# An antibody Fv against a histidine triad (HIT) protein from Enterobacterales

Target sequence: MNNESCVYCHPTDEIVLWQNPLCRAIFIADSPFPGWCRVVWHEHIAELSDLRDDQRNSIMAVVAQVEAQLRQLLTPAKINIASLGTALPHLHWHIIPRYLDDSHFPEPVWSAALRAPTTKTLPENFIELMQERLAITLGA

Starting Fv, numbered sequentially along each chain: VH: EVQLLESGPGLVKPSQTLSLTCTVSGGSIETWIYLYSWIRQHPGKGLEWIGYIFERTSTVYNPSLKSRVAMSVDTSKNQFSLTLSSVTAADTAVYYCARISEFDVSDVIWGQGTLVTVSS VL: DIQMTQSPSSLSASVGDRVTIACRASQSVSSYLNWYQQKPGKAPKLLIYAASNLQSGVPSRFSGSGSGTDFTLTISSVRPEDFATYFCQQYGYSPRTFGQGTKVDIK

A model of the two together, with the target as the first chain:
Amino acid sequence: MNNESCVYCHPTDEIVLWQNPLCRAIFIADSPFPGWCRVVWHEHIAELSDLRDDQRNSIMAVVAQVEAQLRQLLTPAKINIASLGTALPHLHWHIIPRYLDDSHFPEPVWSAALRAPTTKTLPENFIELMQERLAITLGA
Amino acid sequence: EVQLLESGPGLVKPSQTLSLTCTVSGGSIETWIYLYSWIRQHPGKGLEWIGYIFERTSTVYNPSLKSRVAMSVDTSKNQFSLTLSSVTAADTAVYYCARISEFDVSDVIWGQGTLVTVSS
Amino acid sequence: DIQMTQSPSSLSASVGDRVTIACRASQSVSSYLNWYQQKPGKAPKLLIYAASNLQSGVPSRFSGSGSGTDFTLTISSVRPEDFATYFCQQYGYSPRTFGQGTKVDIK
């Protein structure tokens, strides 16, 4: 099931960290939250419970591994993991490292900013590091 | 309070390129949250979704227009833009820009609209 | 593309009448459907999102129902400010598509 004009069905400029035939992990470079990633199901399926058990287990293993690698590389105060979007009915997970000094802590990233963006920076070669680490832990 | 305002020429000749800009005021462009969208309304007809831009450079276009449309964001000017090439009289419409939250479908803001007439 | 068909295309009503507008999708859009109101010279205004949820600031005389392919907007007792054109719009699939509109005129 493919939806011609869905951003997740027809990506034009994603930074792909890892993928298999079912789903992909992508990096969101253009946000004030360093390390924000998403795990996106390839097909246009709206809800997690629309997946078979093996498919659901597969995407959640990817989500967990992305989160684990972000924790190891970035040492955030917390990782937010959410499938909360209501305007794009295509299954995707946000994986958002949170810092005590980020612009919104402890509020959700879609609320009003409380302060200036975090001073946290990503390691040099962050994209390549994530790609390598996910290939090792999830398979190439 | 965030507001959106369309600007551009009201009259475009056939075969030329239509260019429109939407200026965001009362807030910043936040492409990691919002779909920055264009919609048009033909005289005496319904609304037609043109497309949106997300995460600054990721674009999704209505297939009926895809070969002729391009969108972009200029965060330094707090603007996003639409171009539509090779226009004909069928492209005469009121053009609206809009902002829709990826997280909350009820969080939608429309511009006031601008009429573009394609005529010799 | 998912075709959204509204009925009727237009109707006349007196103040106080119950108004019902139907919207049918060419395939299921689950509950991913919005209703908009548009007055002449103005941008559309969101009334109902996700088929049945009333937008903040919209009077409770407006309601939405349905799922799948068949949806209804109801105005329980129409008021003078409700004379407008109403559009349904699906966002379950891209391109996002609108119904052709239903014009509600004063009788």

All structures and binding outcomes here come from computation, and none has been measured.

## CDR-H3 and CDR-H2

The first design makes the replacement H:E102V (H: and L: mark the antibody's heavy and light chains, and unprefixed residues are the target's). H:Glu102 hydrogen-bonds to His92 and His94, rests against Leu88 and forms a main-chain hydrogen bond with Thr86. Relative to the starting Fv, which is the current lead, the predicted effect is negative. The variant cannot be placed reliably on the target, probably because valine offers the histidines no hydrogen-bonding partner.

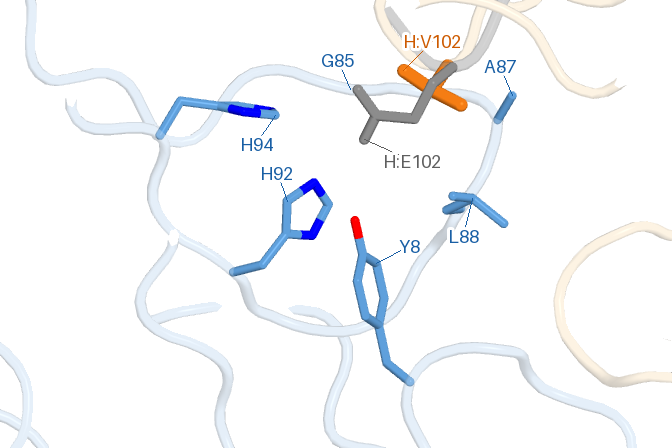
H:E102V near His92, His94 and Leu88, with the old side chain gray, the new one orange and target residues blue. Only one of the repeated predictions is pictured each time, with dashes for its possible hydrogen bonds; some don't hold up in repeat predictions, and the text doesn't count them.

The next design combines H:F54D and H:S58L. H:Phe54 lies against Arg38, while H:Ser58 only grazes Val7, Thr12 and Asp13. The pair has a negative predicted effect and leaves the binding mode uncertain. Aspartate might seem a natural partner for arginine, but it gives up a broad nonpolar surface. That loss could explain the result, as could the added leucine.

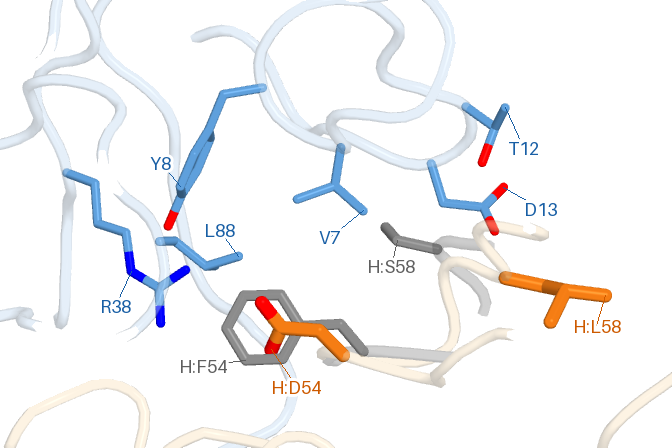
H:F54D and H:S58L with Val7, Thr12, Asp13 and Arg38.

H:E102L puts a larger hydrophobic side chain in place of the glutamate that bonds to His92 and His94. Here the predicted effect is strongly negative, and no dependable complex emerges. Leucine is close to glutamate in size, which suggests that filling the space cannot substitute for the polar contacts.

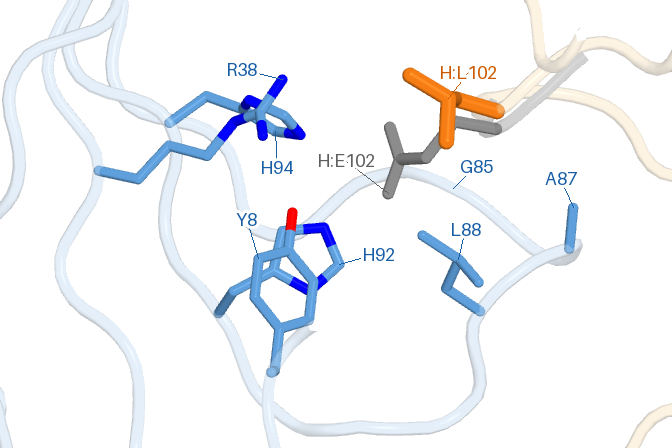
H:E102L beside Leu88, His92 and His94.

## The heavy-chain loops and their light-chain neighbors

H:F54Y adds a hydroxyl to the ring beside Arg38. It comes with L:S94N, at a serine that touches Ser5 and hydrogen-bonds to both Asn3 and the Ser5 backbone. The predicted effect is negative. Both replacements are modest, and without a trustworthy model of the complex neither can be singled out.

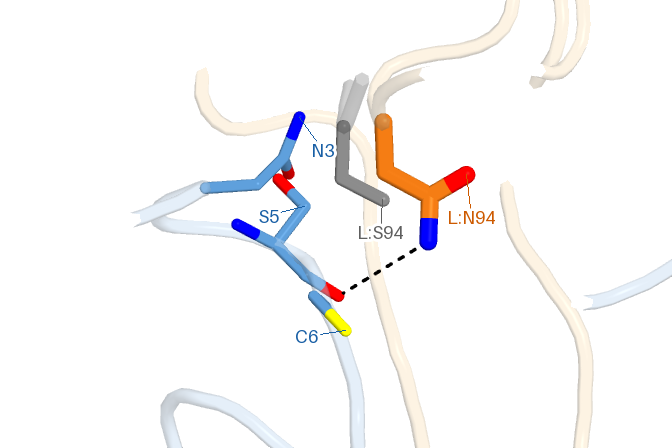
L:S94N with Asn3, Ser5 and Cys6.

Another design pairs H:F54Y, again at the Arg38 contact, with L:Y32W. L:Tyr32 sits against Ala46 and Pro89 and hydrogen-bonds to Glu47. This combination is also negative in its predicted effect, and its position on the target is unresolved. Tryptophan is bulkier and lacks the hydroxyl, so it may fit poorly beside Glu47, although H:Tyr54 could equally be responsible.

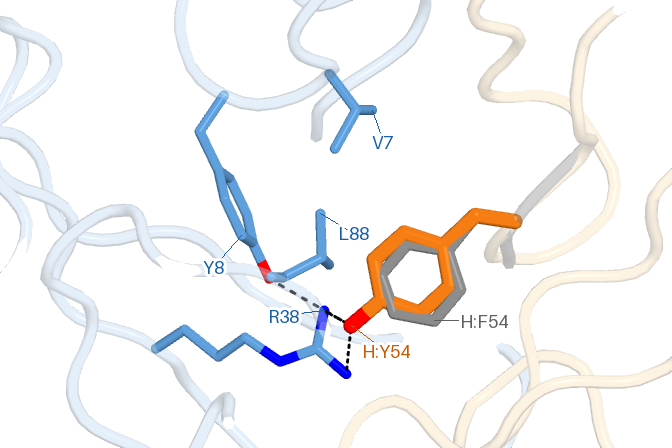
H:F54Y with Val7, Tyr8, Arg38 and Leu88.

H:E102P and L:S94L together replace the glutamate at the histidines and the serine at Asn3 and Ser5. The predicted effect is strongly negative, with no reliable binding geometry. Proline removes both the carboxylate and the backbone NH, and it constrains the loop. The earlier replacements at H:102 make it the likelier cause, though it is not tested alone.

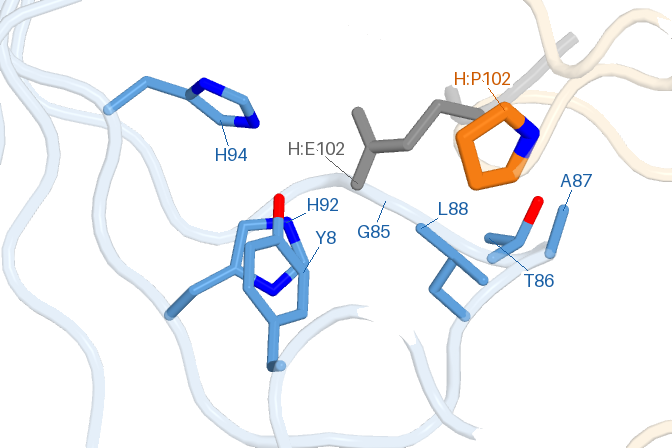
H:E102P, laid onto the earlier design's pose, with Thr86, Leu88, His92 and His94.

Next come H:T57G and L:G92A. H:Thr57 touches and hydrogen-bonds to Asp13, while L:Gly92 bonds through its backbone to His44. Their joint predicted effect is negative, and the model settles on no clear arrangement. Losing the threonine hydroxyl and loosening CDR-H2 is a plausible cause, but alanine's share is unknown. The starting Fv remains the current lead.

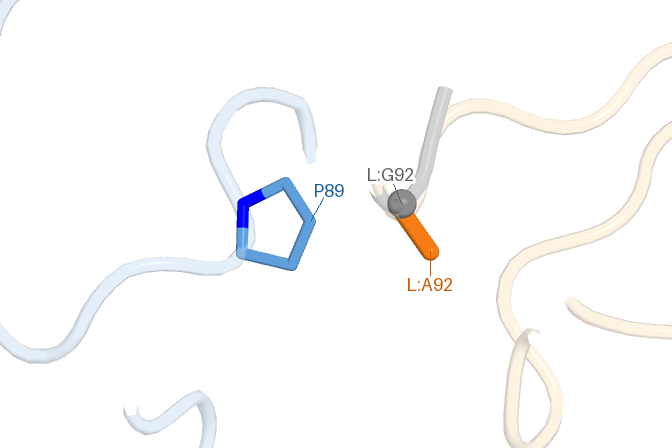
L:G92A beside Pro89.

## Around the target's Trp36 and Trp110

This design carries H:I33M and L:R96W. H:Ile33 makes only glancing contact with Val109 and Trp110, and L:Arg96 hydrogen-bonds to the Ala87 backbone. The predicted effect is positive, so both replacements enter the current lead.

H:Met33 now lies against Trp110, and neighboring H:Trp32 gains contact with Phe33 and a backbone hydrogen bond to Arg38. L:Trp96 merely brushes Ala87 and Leu88. Its old hydrogen bond is gone, as are the L:Tyr91 contact with Ala87 and the L:Ser94 bond to Asn3. Methionine's longer, flexible side chain may reach the indole ring more easily, but the credit belongs to the pair.

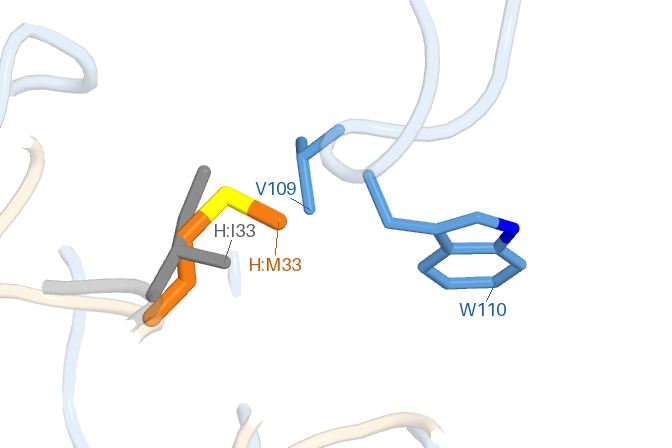
H:I33M with Val109 and Trp110.

H:W32E and H:F103S replace two aromatic residues. H:Trp32 covers Ser31, Pro32, Phe33 and Trp36. H:Phe103 contacts Trp36, Leu84, His94 and Trp110, and its backbone bonds to Thr86. Against the current lead, the predicted effect is strongly negative.

The antibody shifts, leaving H:Glu32 only skimming Ser111, Ala112 and Ala113. H:Ser103 keeps Leu84, Trp110 and a backbone bond to Thr86, but loses Trp36 and His94. H:Met33 moves from Trp110 to Trp36, and H:Thr57 loses its bond to Asp13. Smaller polar side chains probably cannot cover this largely hydrophobic patch.

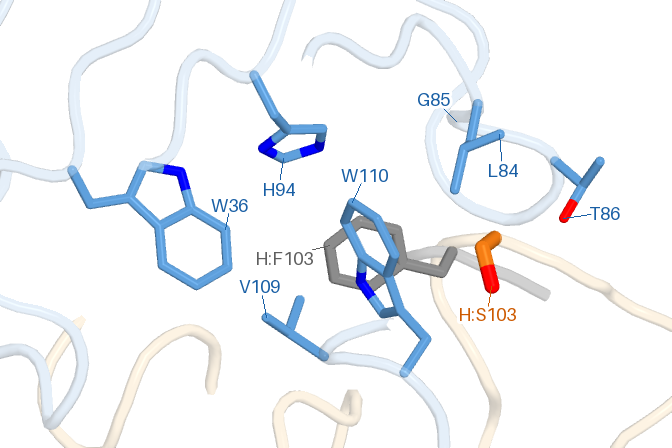
H:F103S with Trp36, Leu84, Thr86, His94 and Trp110.

## Near Asp30, Pro89 and the target's N-terminus

H:T31L alters a threonine that hydrogen-bonds to Asp30, and L:S94L alters a serine that rests on Ser5. Together they have a negative predicted effect. H:Leu31 finds no lasting contact. L:Leu94 touches Ser5 and Cys6 and bonds through its backbone to Asn3, while H:Val60 loses contact with Cys6. Since L:Leu94 gains contacts, the missing bond to Asp30 is the more obvious suspect, though neither replacement is isolated.

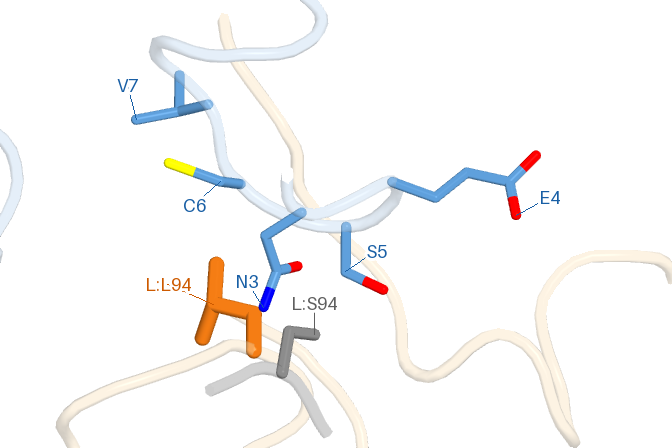
L:S94L with Asn3, Ser5 and Cys6.

L:G92L, made alone, adds a side chain to the glycine whose backbone bonds to His44. The predicted effect is positive, and this design becomes the current lead.

L:Leu92 keeps the His44 bond and reaches Pro89. L:Tyr91 also gains contact with Pro89, and H:Phe103 with Val109, although H:Glu102 loses a main-chain bond to Ala87. Leucine probably fills vacant space beside the nonpolar proline ring. The earlier alanine may have been too short to do so, or its effect may have been masked by H:T57G.

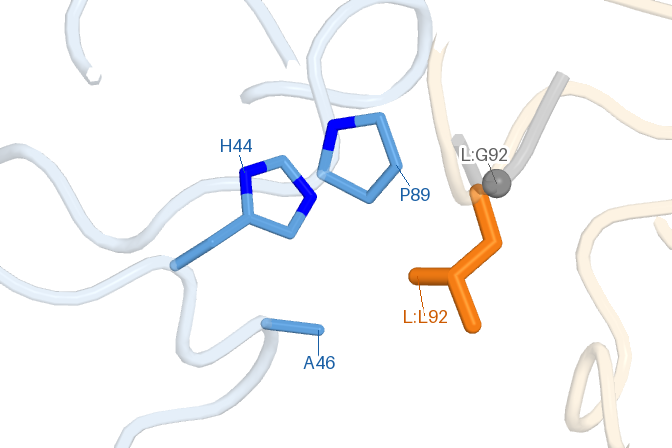
L:G92L with His44, Ala46 and Pro89.

L:Y32N shortens the residue that lies against Ala46 and Pro89 and bonds to Glu47. For this replacement the predicted effect is negative. L:Asn32 retains only Pro89, and H:Phe103 loses Val109. Taken with the tryptophan design, this suggests that tyrosine's particular combination of ring and hydroxyl suits the site.

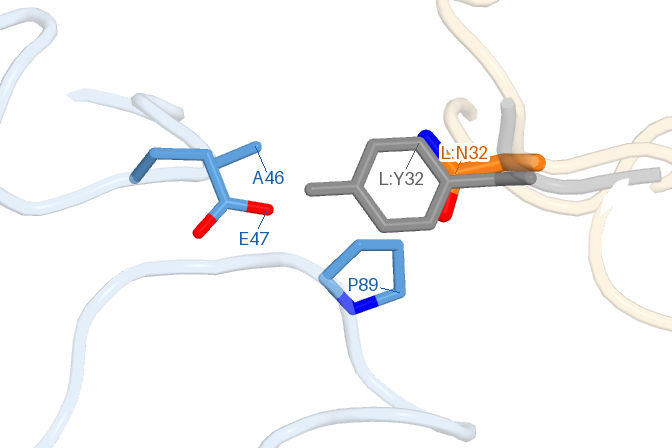
L:Y32N with Ala46, Glu47 and Pro89.

## CDR-H2 alongside CDR-H3 and CDR-L3

The following design joins H:F54M to H:S101Y. In the current lead, H:Phe54 touches Val7, Arg38 and Leu88, whereas H:Ser101 hardly reaches Ala87. The predicted effect is roughly neutral, and neither replacement is kept.

H:Met54 holds only Val7, and H:Tyr101 sits at the fringe of Ala87 and Trp110. H:Met33 trades Trp110 for His94, and H:Phe103 also loses Trp110. H:Glu102 gives up its bond to His94 but regains the one to Ala87. These contacts do not readily explain the unchanged outcome, but H:54 appears to tolerate another nonpolar side chain in this setting.

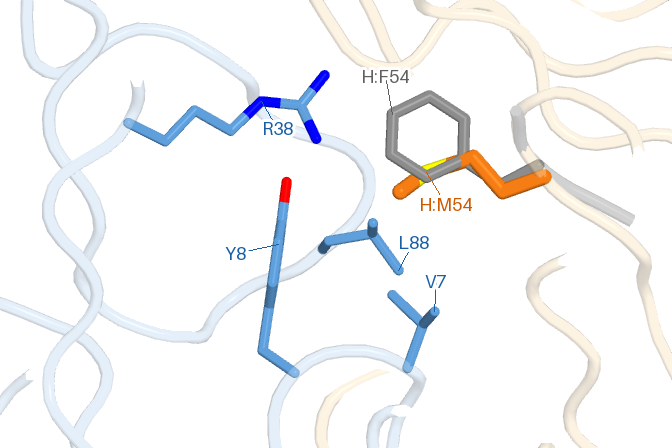
H:F54M with Val7, Tyr8, Arg38 and Leu88.

H:V60S and L:S94H approach the target's N-terminal loop from both chains. H:Val60 lies against Cys6 and Val7, while L:Ser94 touches Ser5 and bonds to its backbone. The predicted effect is positive, and the current lead takes on both.

H:Ser60 now supplies a hydrogen bond to the Ser5 backbone. L:His94 rests on Ser5 and Cys6 and bonds through its own backbone to Asn3, while H:Phe54 loses Val7. The two positions seem to exchange roles, with the small polar residue now on the heavy chain and the larger one on the light. L:Leu94 made similar contacts in a design that fared worse, so the benefit may depend on the pairing.

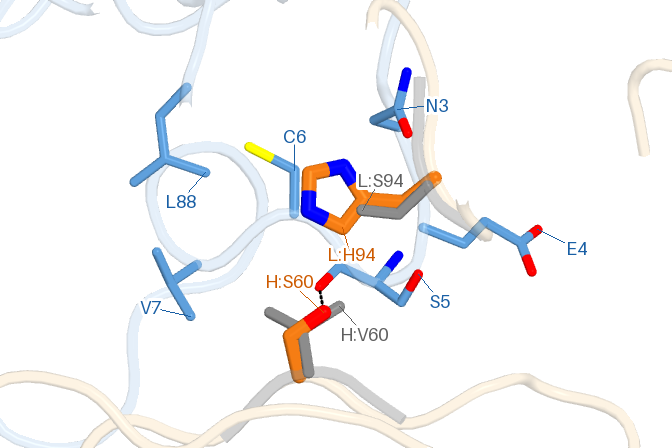
L:S94H and H:V60S with Asn3, Ser5, Cys6 and Val7.

H:R56K and L:Y93F are conservative replacements. H:Arg56 forms a salt bridge with Asp30, and L:Tyr93 touches Met1, Asn3 and His44. Their predicted effect is about neutral, so the current lead stands. H:Lys56 keeps the salt bridge and lies against Asp30, while L:Phe93 keeps Asn3 and His44 but loses Met1. Preserving the charge and the ring appears sufficient.

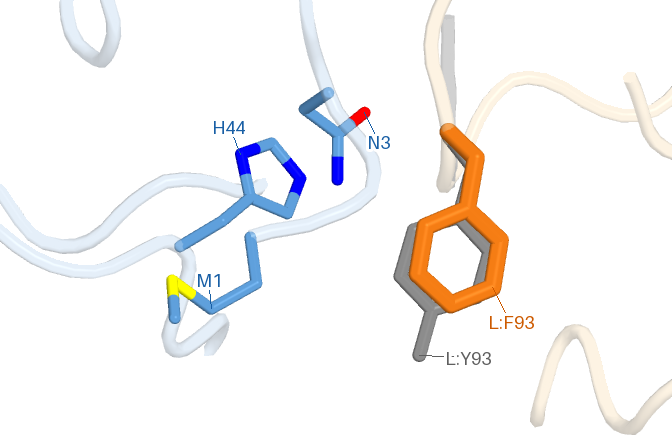
L:Y93F with Met1, Asn3 and His44.

## What the target wants from a binder

The best design carries H:I33M, H:V60S, L:G92L, L:S94H and L:R96W. Its predicted binding is far better than that of the starting Fv, with moderate confidence in the modelled interface.

Final sequence: VH: EVQLLESGPGLVKPSQTLSLTCTVSGGSIETWMYLYSWIRQHPGKGLEWIGYIFERTSTSYNPSLKSRVAMSVDTSKNQFSLTLSSVTAADTAVYYCARISEFDVSDVIWGQGTLVTVSS VL: DIQMTQSPSSLSASVGDRVTIACRASQSVSSYLNWYQQKPGKAPKLLIYAASNLQSGVPSRFSGSGSGTDFTLTISSVRPEDFATYFCQQYLYHPWTFGQGTKVDIK

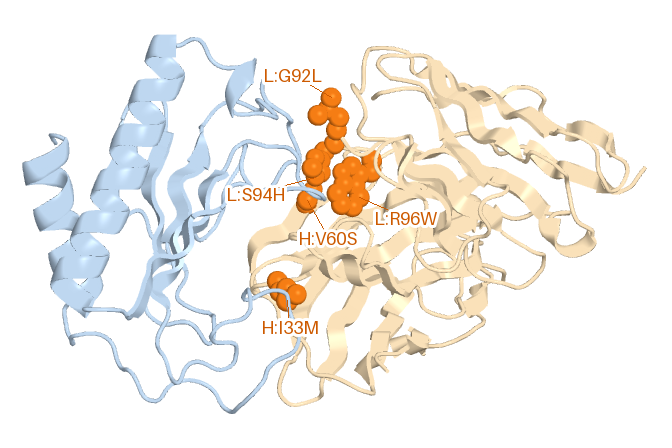
The final complex, with the target pale blue, the antibody pale orange and side chains that differ from the start shown as orange spheres.

The predictions favor glutamate at H:102, facing His92 and His94, and large aromatics at H:32 and H:103 over the patch around Trp36. Near Pro89 they favor tyrosine at L:32, which also bonds to Glu47, and leucine at L:92. Two other gains are supported only as pairs: H:Met33 against Trp110 together with L:Trp96, and H:Ser60 with L:His94 along the N-terminal loop.

The target's acidic residues appear to want polar partners, namely hydroxyls at H:31 and H:57 for Asp30 and Asp13, and a positive charge at H:56 for Asp30. A nonpolar side chain seems to suit H:54, and either tyrosine or phenylalanine serves at L:93. The predictions argue most clearly against nonpolar residues at H:102, against stripping out both heavy-chain aromatics near Trp36, and against shortening L:Tyr32.